A binder for this site has to fit a mostly helical surface crowded with opposite charges, where arginines and glutamates lie among a few nonpolar side chains. The target is a DUF1772 domain-containing protein from Mycobacteriales, and the binder is an antibody Fv.

Target sequence: MRLSKRDVPLIASAALFVVSQANIVRLLGPAGPRVLEVQTAWSARRYREILEKMDVRETARFRSHYYPDFVHPAIYAVALRAGAERLGELMPIPPATARVLALAPVLSAAGDYVENIVGLHLLDRPEHITDSVVRATSAVSIAKWTLALGSLGYLTAGFGSVLVRSIRR

Starting Fv: VH: EVQLQQSGAELVRAGSSVKMSCKASGYDFDYYGINWVKQRPGQGLEWIGYINPYNGNTKYNEKFKGKTTLTVDKSSSTAYMQLRSLTSEDSAVYFCARNNIFAPASEDWYWGQGTTLTVSS VL: DISMTQGTSSLSARLGDRVTISCRASQDIDEFLNWYQQKPDGTVSLLIYYTGHLASGVPSRFSGSGSGTDYSLTISTLEQEDIATYFCQQLDSYPWTFGGGTKLEIK

Predicted complex (target, then binder):
């Protein structure tokens, strides 16, 4: 691969993502598994069961992780977009695909913000933990993961393809 | 407005049982915890336990396990505490208090007016 | 069980004085502490939650602070309506224990 001015923003944002992710994992501690569980709950009963697994300190850690998680999505969105721009220098990307790669990370981050706002609200107002709210927020979570992982998957395959071609020559 | 209305004062004989009530209004009863607290003169406040009306789950202070039973009636938005095998040491004011069981150190605490229990020999 | 110790069971002060009530936990409670006010008629209400957050409708003359094992409630300018008994409660570990209370009186 050739060096590019776009390598600096990609490497910097990827490094910042790793630091931000590590901080959120550290903050969550034993509450970590509860995050994905609430994001994939399809009933108020399941959502409440997940919250009840946590003791007082775990619940405080779970609540606290939402605040850095308002910054974290911007970081990964920047990293994914930087990756898409760099890949476009190394191989042709169809114009429609390039547009999707530019927008999907932003929409995924928007989903994270919605999820964070709802998540904090449900902790403060447990009467609003209803089947409809839980299903709606879990649908947002699935959509955001699809957009983020889809973007990551395309970029990984693209960079992998470029590397393979580089070696075979 | 959140309100917890407790049942009236009780005078009961030692060895008997008593069941007191805490009627909630002004919020969705099923979704907040109901705590019970004992206050004896000179001993301050003791947390007895709580009940989650949504699923009936309880948490008891071990000191009161076996002495107390916490229940709810969702249809009447009423929590109950039963005390058994009463002794003079059970004479106290008993409070119910609402909280958020998912955020116990939060603003969601609202107290009832208390029920005075007097146990006679 | 975490024991909660309020350093004074009774405190006398003049109107307008700054009053500080202490509460000490037998172990680190990570700021999971509420303060309650019990008026002379027996009415109990939440004053401060999570160490330093004022409950709705509580006058700004009340404040809370602390960390680890040491916590305090401060009334910046004592008023007649502040005559009450003040209790701390830890909410870190079951059972959720209370301090012994501090009765505040006017000189």
């Amino acid at each position: 691969m050739r060096l590019s001015k776009r390598d600096v923003p990609l490497i910097a944002s990827a490094a910042l993502f790793v630091v931000s992710q590590a901080n959120i994992v550290r903050l969550l501690g034993p509450a970590g598994p509860r995050v994905l569980e609430v994001q994939t709950a399809w009933s108020a009963r399941r959502y409440r069961e997940i919250l009840e697994k946590m003791d007082v300190r775990e619940t405080a850690r779970f609540r606290s992780h939402y605040y850095p998680d308002f910054v974290h999505p911007a970081i990964y969105a920047v990293a994914l977009r930087a990756g898409a721009e760099r890949l476009g220098e190394l191989m042709p990307i169809p114009p429609a695909t390039a547009r999707v790669l530019a927008l999907a990370p932003v929409l995924s981050a928007a989903g994270d913000y919605v999820e964070n706002i709802v998540g904090l609200h449900l902790l403060d107002r447990p009467e609003h933990i209803t089947d409809s709210v839980v299903r709606a927020t879990s649908a947002v979570s699935i959509a955001k993961w699809t957009l983020a992982l889809g973007s990551l998957g395309y970029l990984t395959a693209g960079f992998g393809s470029v590397l393979v071609r580089s070696i075979r020559r | 407005e959140v309100q917890l209305q407790q049942s009236g004062a009780e005078l009961v004989r030692a060895g008997s049982s008593v069941k007191m009530s805490c009627k909630a209004s002004g919020y969705d009863f099923d979704y907040y915890g109901i705590n019970w607290v004992k206050q004896r003169p000179g001993q301050g406040l003791e947390w007895i336990g709580y009940i989650n009306p949504y699923n009936g789950n309880t948490k008891y202070n071990e000191k009161f396990k076996g002495k107390t039973t916490l229940t709810v009636d969702k249809s009447s938005s009423t929590a109950y505490m039963q005390l058994r095998s009463l002794t003079s040491e059970d004479s106290a004011v008993y409070f119910c208090a609402r909280n958020n069981i998912f955020a116990p150190a939060s603003e969601d605490w609202y107290w009832g007016q208390g029920t005075t229990l007097t146990v006679s020999s | 069980d975490i024991s909660m110790t309020q350093g004074t069971s009774s405190l006398s002060a003049r109107l307008g004085d700054r009053v500080t009530i202490s509460c000490r936990a037998s172990q680190d409670i990570d700021e999971f502490l509420n303060w309650y006010q019990q008026k002379p008629d027996g009415t109990v209400s939440l004053l401060i939650y999570y160490t330093g957050h004022l409950a709705s409708g509580v006058p700004s003359r009340f404040s809370g602070s602390g960390s680890g094992t040491d916590y305090s409630l401060t009334i910046s300018t004592l008023e007649q309506e502040d005559i009450a008994t003040y209790f701390c409660q830890q909410l870190d570990s079951y059972p959720w224990t209370f301090g012994g209370g501090t009765k505040l009186e006017i000189k």

All structures and changes in binding here come from computation, not experiment. Binder residues are marked heavy or light, and numbering is sequential along each chain. Each design is compared with the parent sequence, the best one so far.

## Design 1

Q: Heavy Tyr31 rests against target Arg48, Pro126 and Glu127, while heavy Ile101 has no lasting contact. What do Y31K and I101K do together?

A: Computed binding goes down, and the model finds no reliable pose. Lost aromatic packing may contribute, but neither swap can be blamed alone.

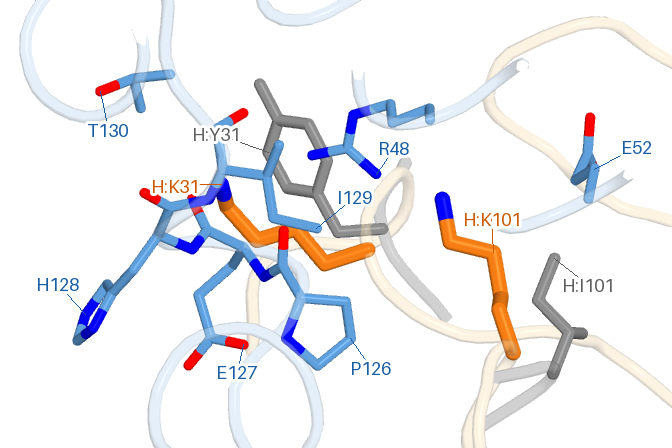
Heavy Y31K and I101K, overlaid on the parent's pose near target Arg48, Pro126 and Glu127, with old side chains gray, new ones orange and target residues blue. Each close-up shows one of several predicted models, with close polar atoms joined by dashes; only those that persist from model to model count as bonds in the text.

## Design 2

Q: Heavy Asn100 hydrogen-bonds to the backbone of target Leu123 and touches Pro126. How does N100H fare?

A: This design is much less likely to bind, by the model. Its placement is uncertain; perhaps the larger ring fits poorly in this version of the loop.

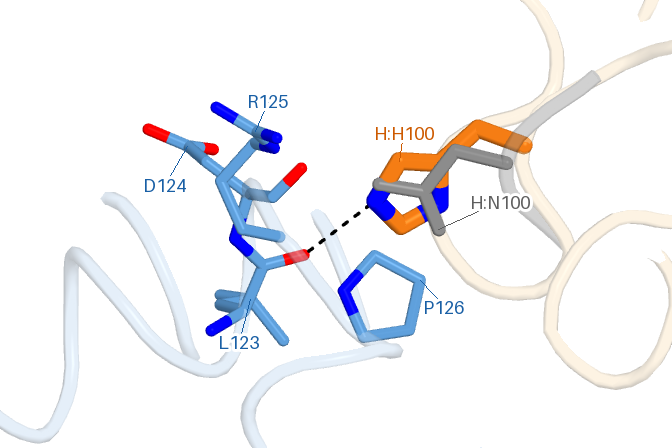
Heavy N100H beside target Leu123, Asp124 and Pro126.

## Design 3

Q: Heavy Asn55 hydrogen-bonds to target Glu52. What follows from N55R?

A: Computed binding drops, with no dependable pose. Arginine could pair with a glutamate, but nearby target arginines may repel it.

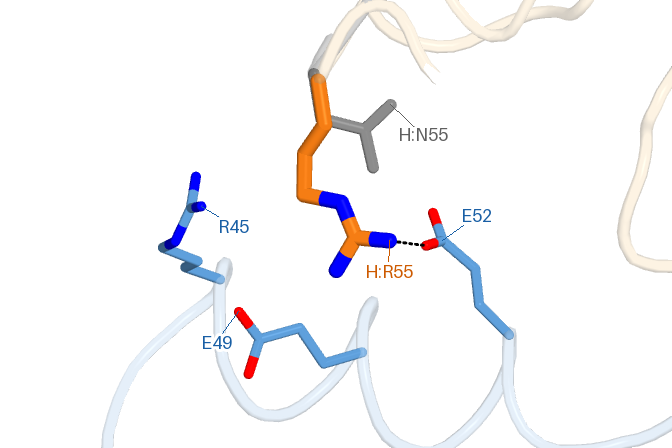
Heavy N55R with target Arg45, Glu49 and Glu52.

## Design 4

Q: Light Gly52 makes no consistent target contact. Does G52S matter?

A: Computed binding is about unchanged, and the swap is not kept. Serine also stays clear of the target, which probably explains why.

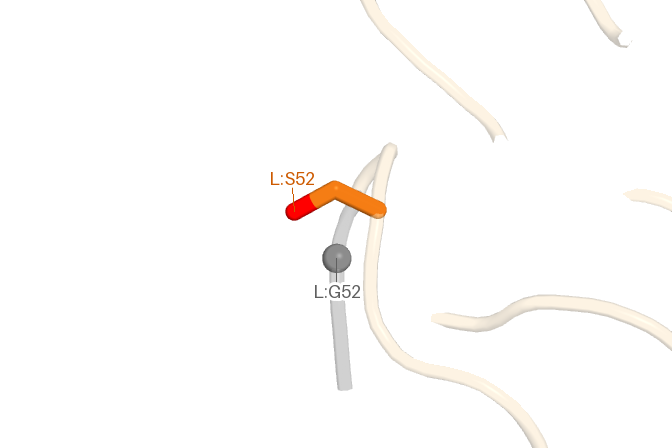
Light G52S, with no target residue near enough to draw.

## Design 5

Q: Heavy Asn55 bonds to target Glu52, and heavy Ile101 lacks a steady partner. What about N55Y with I101L?

A: The model makes binding far less likely and settles on no clear pose. Either swap, or both, could be responsible.

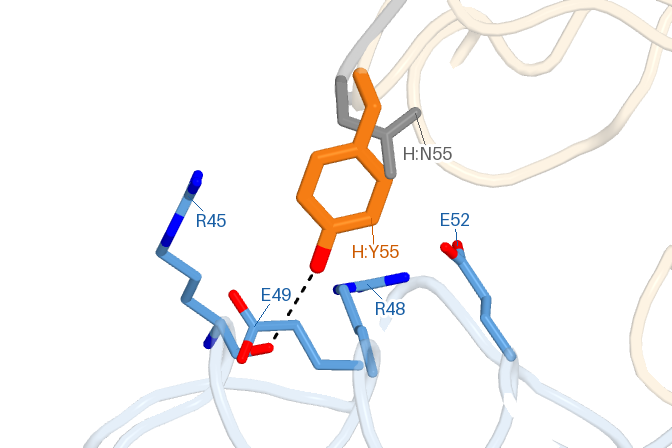
Heavy N55Y among target Arg45, Arg48, Glu49 and Glu52.

## Design 6

Q: Heavy Ile101, in CDR-H3, has no regular target contact. What does I101P do alone?

A: Computed binding goes up, and this becomes the parent sequence. Proline only grazes target Pro126, so the gain may come from its ring holding the loop in a useful shape.

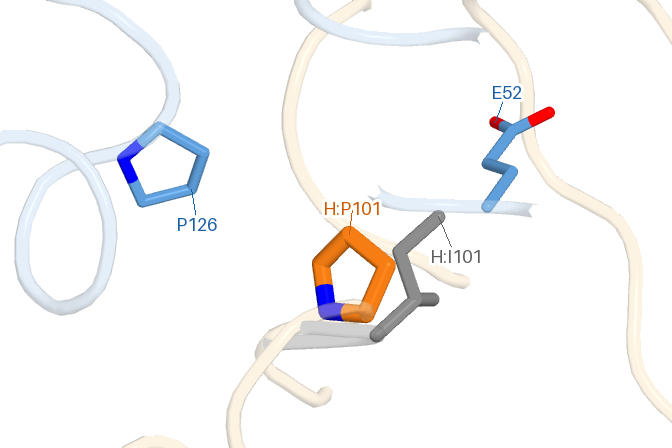
Heavy I101P near target Glu52 and Pro126.

## Design 7

Q: Heavy Pro101 brushes target Pro126. What happens with P101V?

A: Computed binding falls sharply. Valine makes no stable contact, and neighboring heavy Phe102 loses target Ile129. This fits the idea that proline shapes the loop.

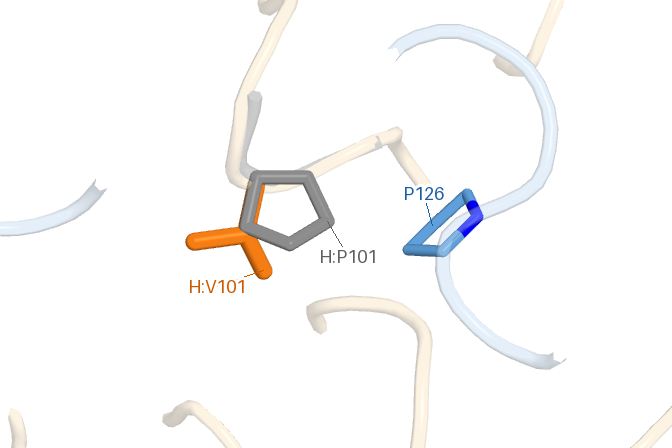
Heavy P101V beside target Pro126.

## Design 8

Q: Heavy Phe102 nestles among target Arg48, Leu51, Glu52, Pro126 and Ile129, while light Ile29 just reaches target Arg57. How do heavy F102I and light I29L fare?

A: By the model, binding is much less likely, and no trustworthy pose emerges. Losing such a well-surrounded ring is the likelier cause, though the swaps are not tested separately.

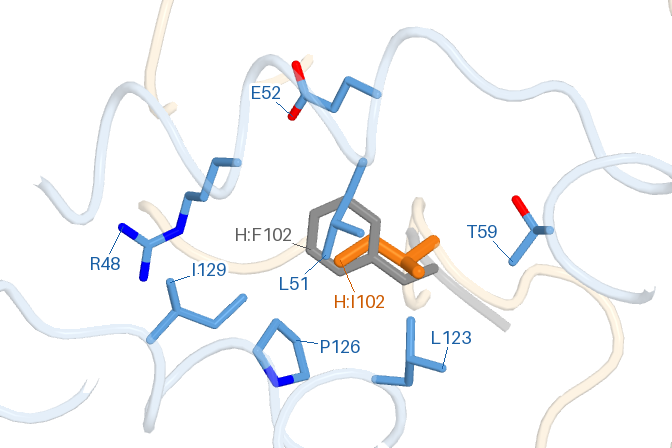
Heavy F102I among target Arg48, Leu51, Glu52, Pro126 and Ile129.

## Design 9

Q: Heavy Tyr54 lies against target Arg48. What is the effect of Y54D?

A: Computed binding goes down steeply, leaving the pose unresolved. Although aspartate offers an opposite charge, the arginine may be better served by a broad ring to lie on.

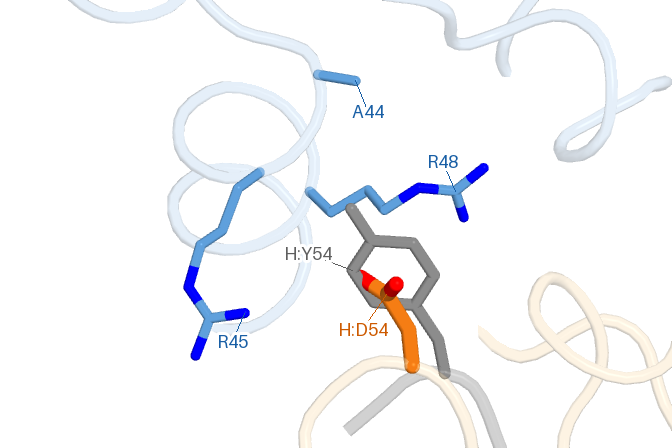
Heavy Y54D with target Ala44, Arg45 and Arg48.

## Design 10

Q: Heavy Asn55 bonds to target Glu52. Heavy Asn100 now bonds to the backbones of target Leu123 and Asp124 and touches Pro126. What do N55F and N100H do together?

A: The design is more likely to bind, by the model, and both swaps join the parent sequence. Heavy Phe55 spreads across target Arg45, Arg48, Glu49 and Glu52, plausibly using the carbon stretches of these charged side chains. Heavy His100 keeps the asparagine's contacts, heavy Pro101 settles onto target Pro126, and heavy Pro104 meets target Val56.

Neither swap earns sole credit. N100H alone lowers computed binding in the starting Fv, so its effect may depend on its neighbors.

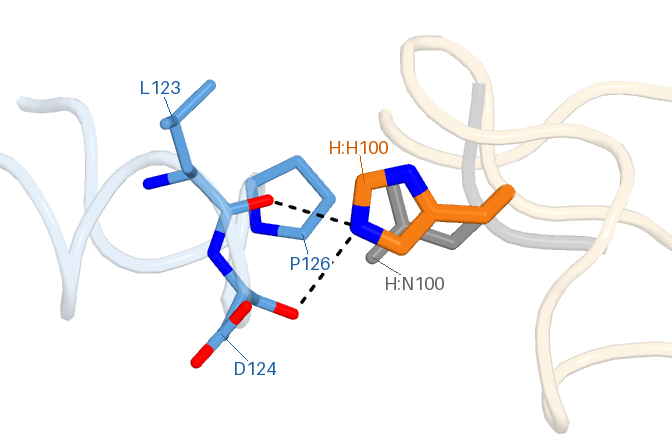
Heavy N100H next to target Leu123, Asp124 and Pro126.

## Design 11

Q: Heavy Tyr54 now contacts target Arg45 and Arg48. What does removing its hydroxyl with Y54F do?

A: A large drop in computed binding follows. The ring still meets both arginines, but heavy His100 loses its bond to the target Asp124 backbone. The hydroxyl seems important, though the contacts do not show why.

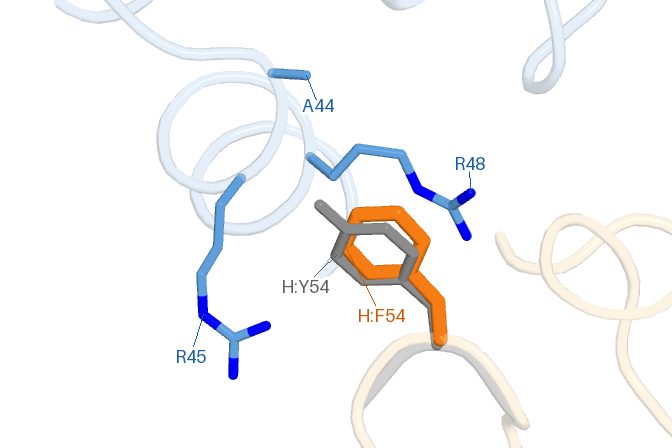
Heavy Y54F near target Ala44, Arg45 and Arg48.

## Design 12

Q: Heavy Pro104 leans on target Val56. How does P104V compare?

A: Computed binding holds about level, so proline stays. Valine covers the same target residue, suggesting that either small nonpolar side chain serves. Elsewhere, heavy Tyr31 gains a backbone hydrogen bond to target Arg48, and heavy Phe102 loses target Ile129.

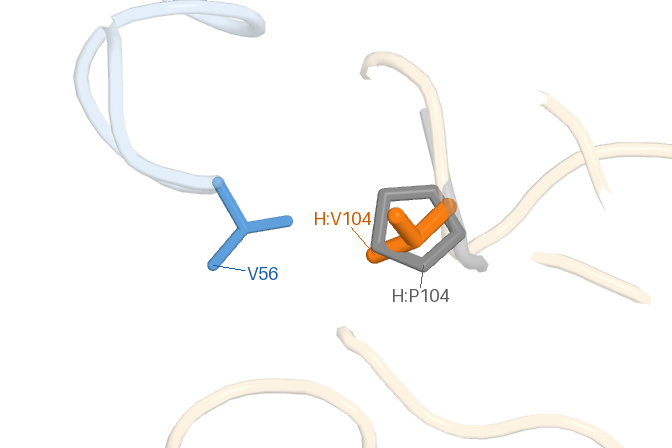
Heavy P104V beside target Val56.

## Design 13

Q: Heavy Phe55 covers target Arg45, Arg48, Glu49 and Glu52. What comes of F55S?

A: Binding becomes far less likely in the model. Serine holds none of those contacts, which suggests that the ring's broad packing matters in this parent sequence.

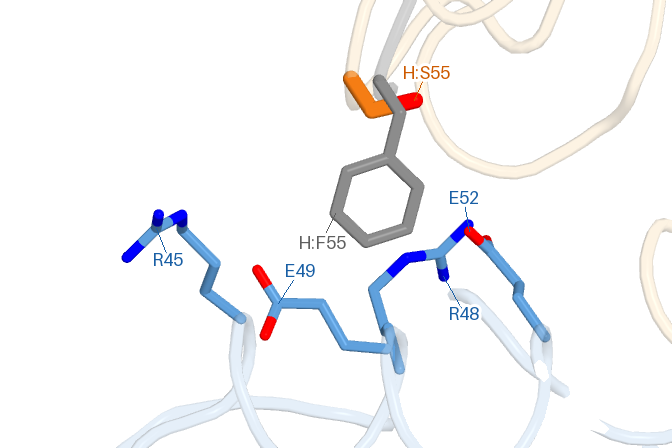
Heavy F55S with target Arg45, Arg48, Glu49 and Glu52.

## Design 14

Q: Heavy Tyr32 sits against target Pro126 and Glu127, hydrogen-bonding to the latter. What does Y32K do?

A: Computed binding goes far down. Lysine scarcely reaches target Glu127, heavy Asp28 loses that residue, and heavy Tyr31 loses target Pro126. A complementary charge apparently cannot replace the ring and its hydrogen bond.

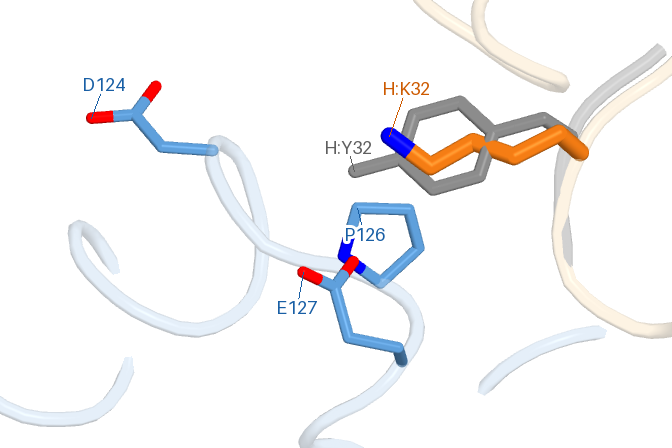
Heavy Y32K near target Asp124, Pro126 and Glu127.

## Design 15

Q: Heavy Ala103 has no persistent target contact. What happens with A103I?

A: Computed binding rises, and the swap is kept. Isoleucine reaches target Leu123, probably adding useful nonpolar packing. Heavy Asn57 gains a hydrogen bond to target Glu52, heavy Phe102 gains target Arg48 but loses Ile129, and heavy Tyr31 loses target Pro126.

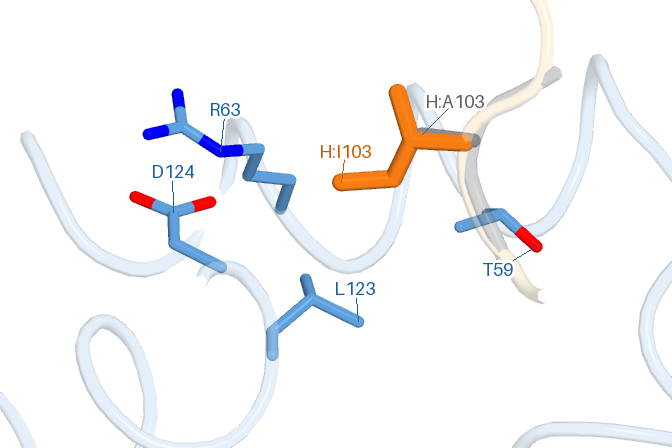
Heavy A103I among target Thr59, Arg63, Leu123 and Asp124.

## What this target wants

The best overall is Design 15, carrying heavy N55F, N100H, I101P and A103I. By the model, it is far more likely to bind than the starting Fv, and its interface is predicted with confidence.

Final Fv: VH: EVQLQQSGAELVRAGSSVKMSCKASGYDFDYYGINWVKQRPGQGLEWIGYINPYFGNTKYNEKFKGKTTLTVDKSSSTAYMQLRSLTSEDSAVYFCARNHPFIPASEDWYWGQGTTLTVSS VL: DISMTQGTSSLSARLGDRVTISCRASQDIDEFLNWYQQKPDGTVSLLIYYTGHLASGVPSRFSGSGSGTDYSLTISTLEQEDIATYFCQQLDSYPWTFGGGTKLEIK

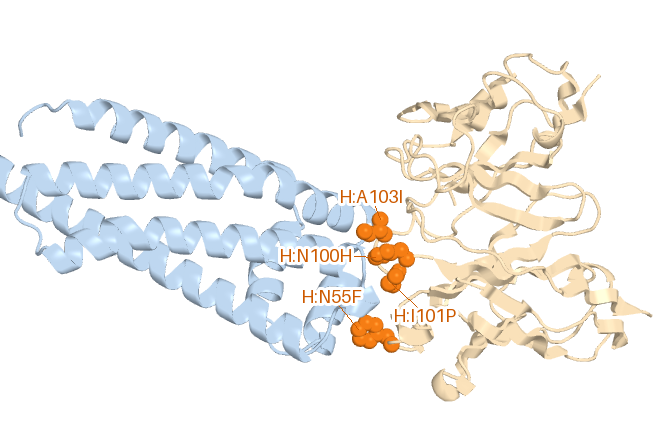
The final complex, with the target pale blue, the binder pale orange and side chains changed from the start as orange spheres.

The predictions favor aromatic rings laid across this charged surface: heavy Tyr54 and Phe55 on target Arg45 and Arg48, heavy Tyr32 on target Pro126 and Glu127, and probably heavy Phe102 between target Leu51 and Pro126. In CDR-H3 they favor proline at heavy 101, isoleucine at 103 and a side chain at 100 that bonds to the target backbone, while 104 accepts proline or valine. Heavy Asn52 and Asn57 bond to target Glu52, and light Asp30, Phe32 and Asp92 surround target Arg57, though no swap tests these positions.

The predictions argue against trading interface rings for charged or small side chains, removing the hydroxyl of heavy Tyr54, placing arginine at heavy 55, or giving up the proline at heavy 101.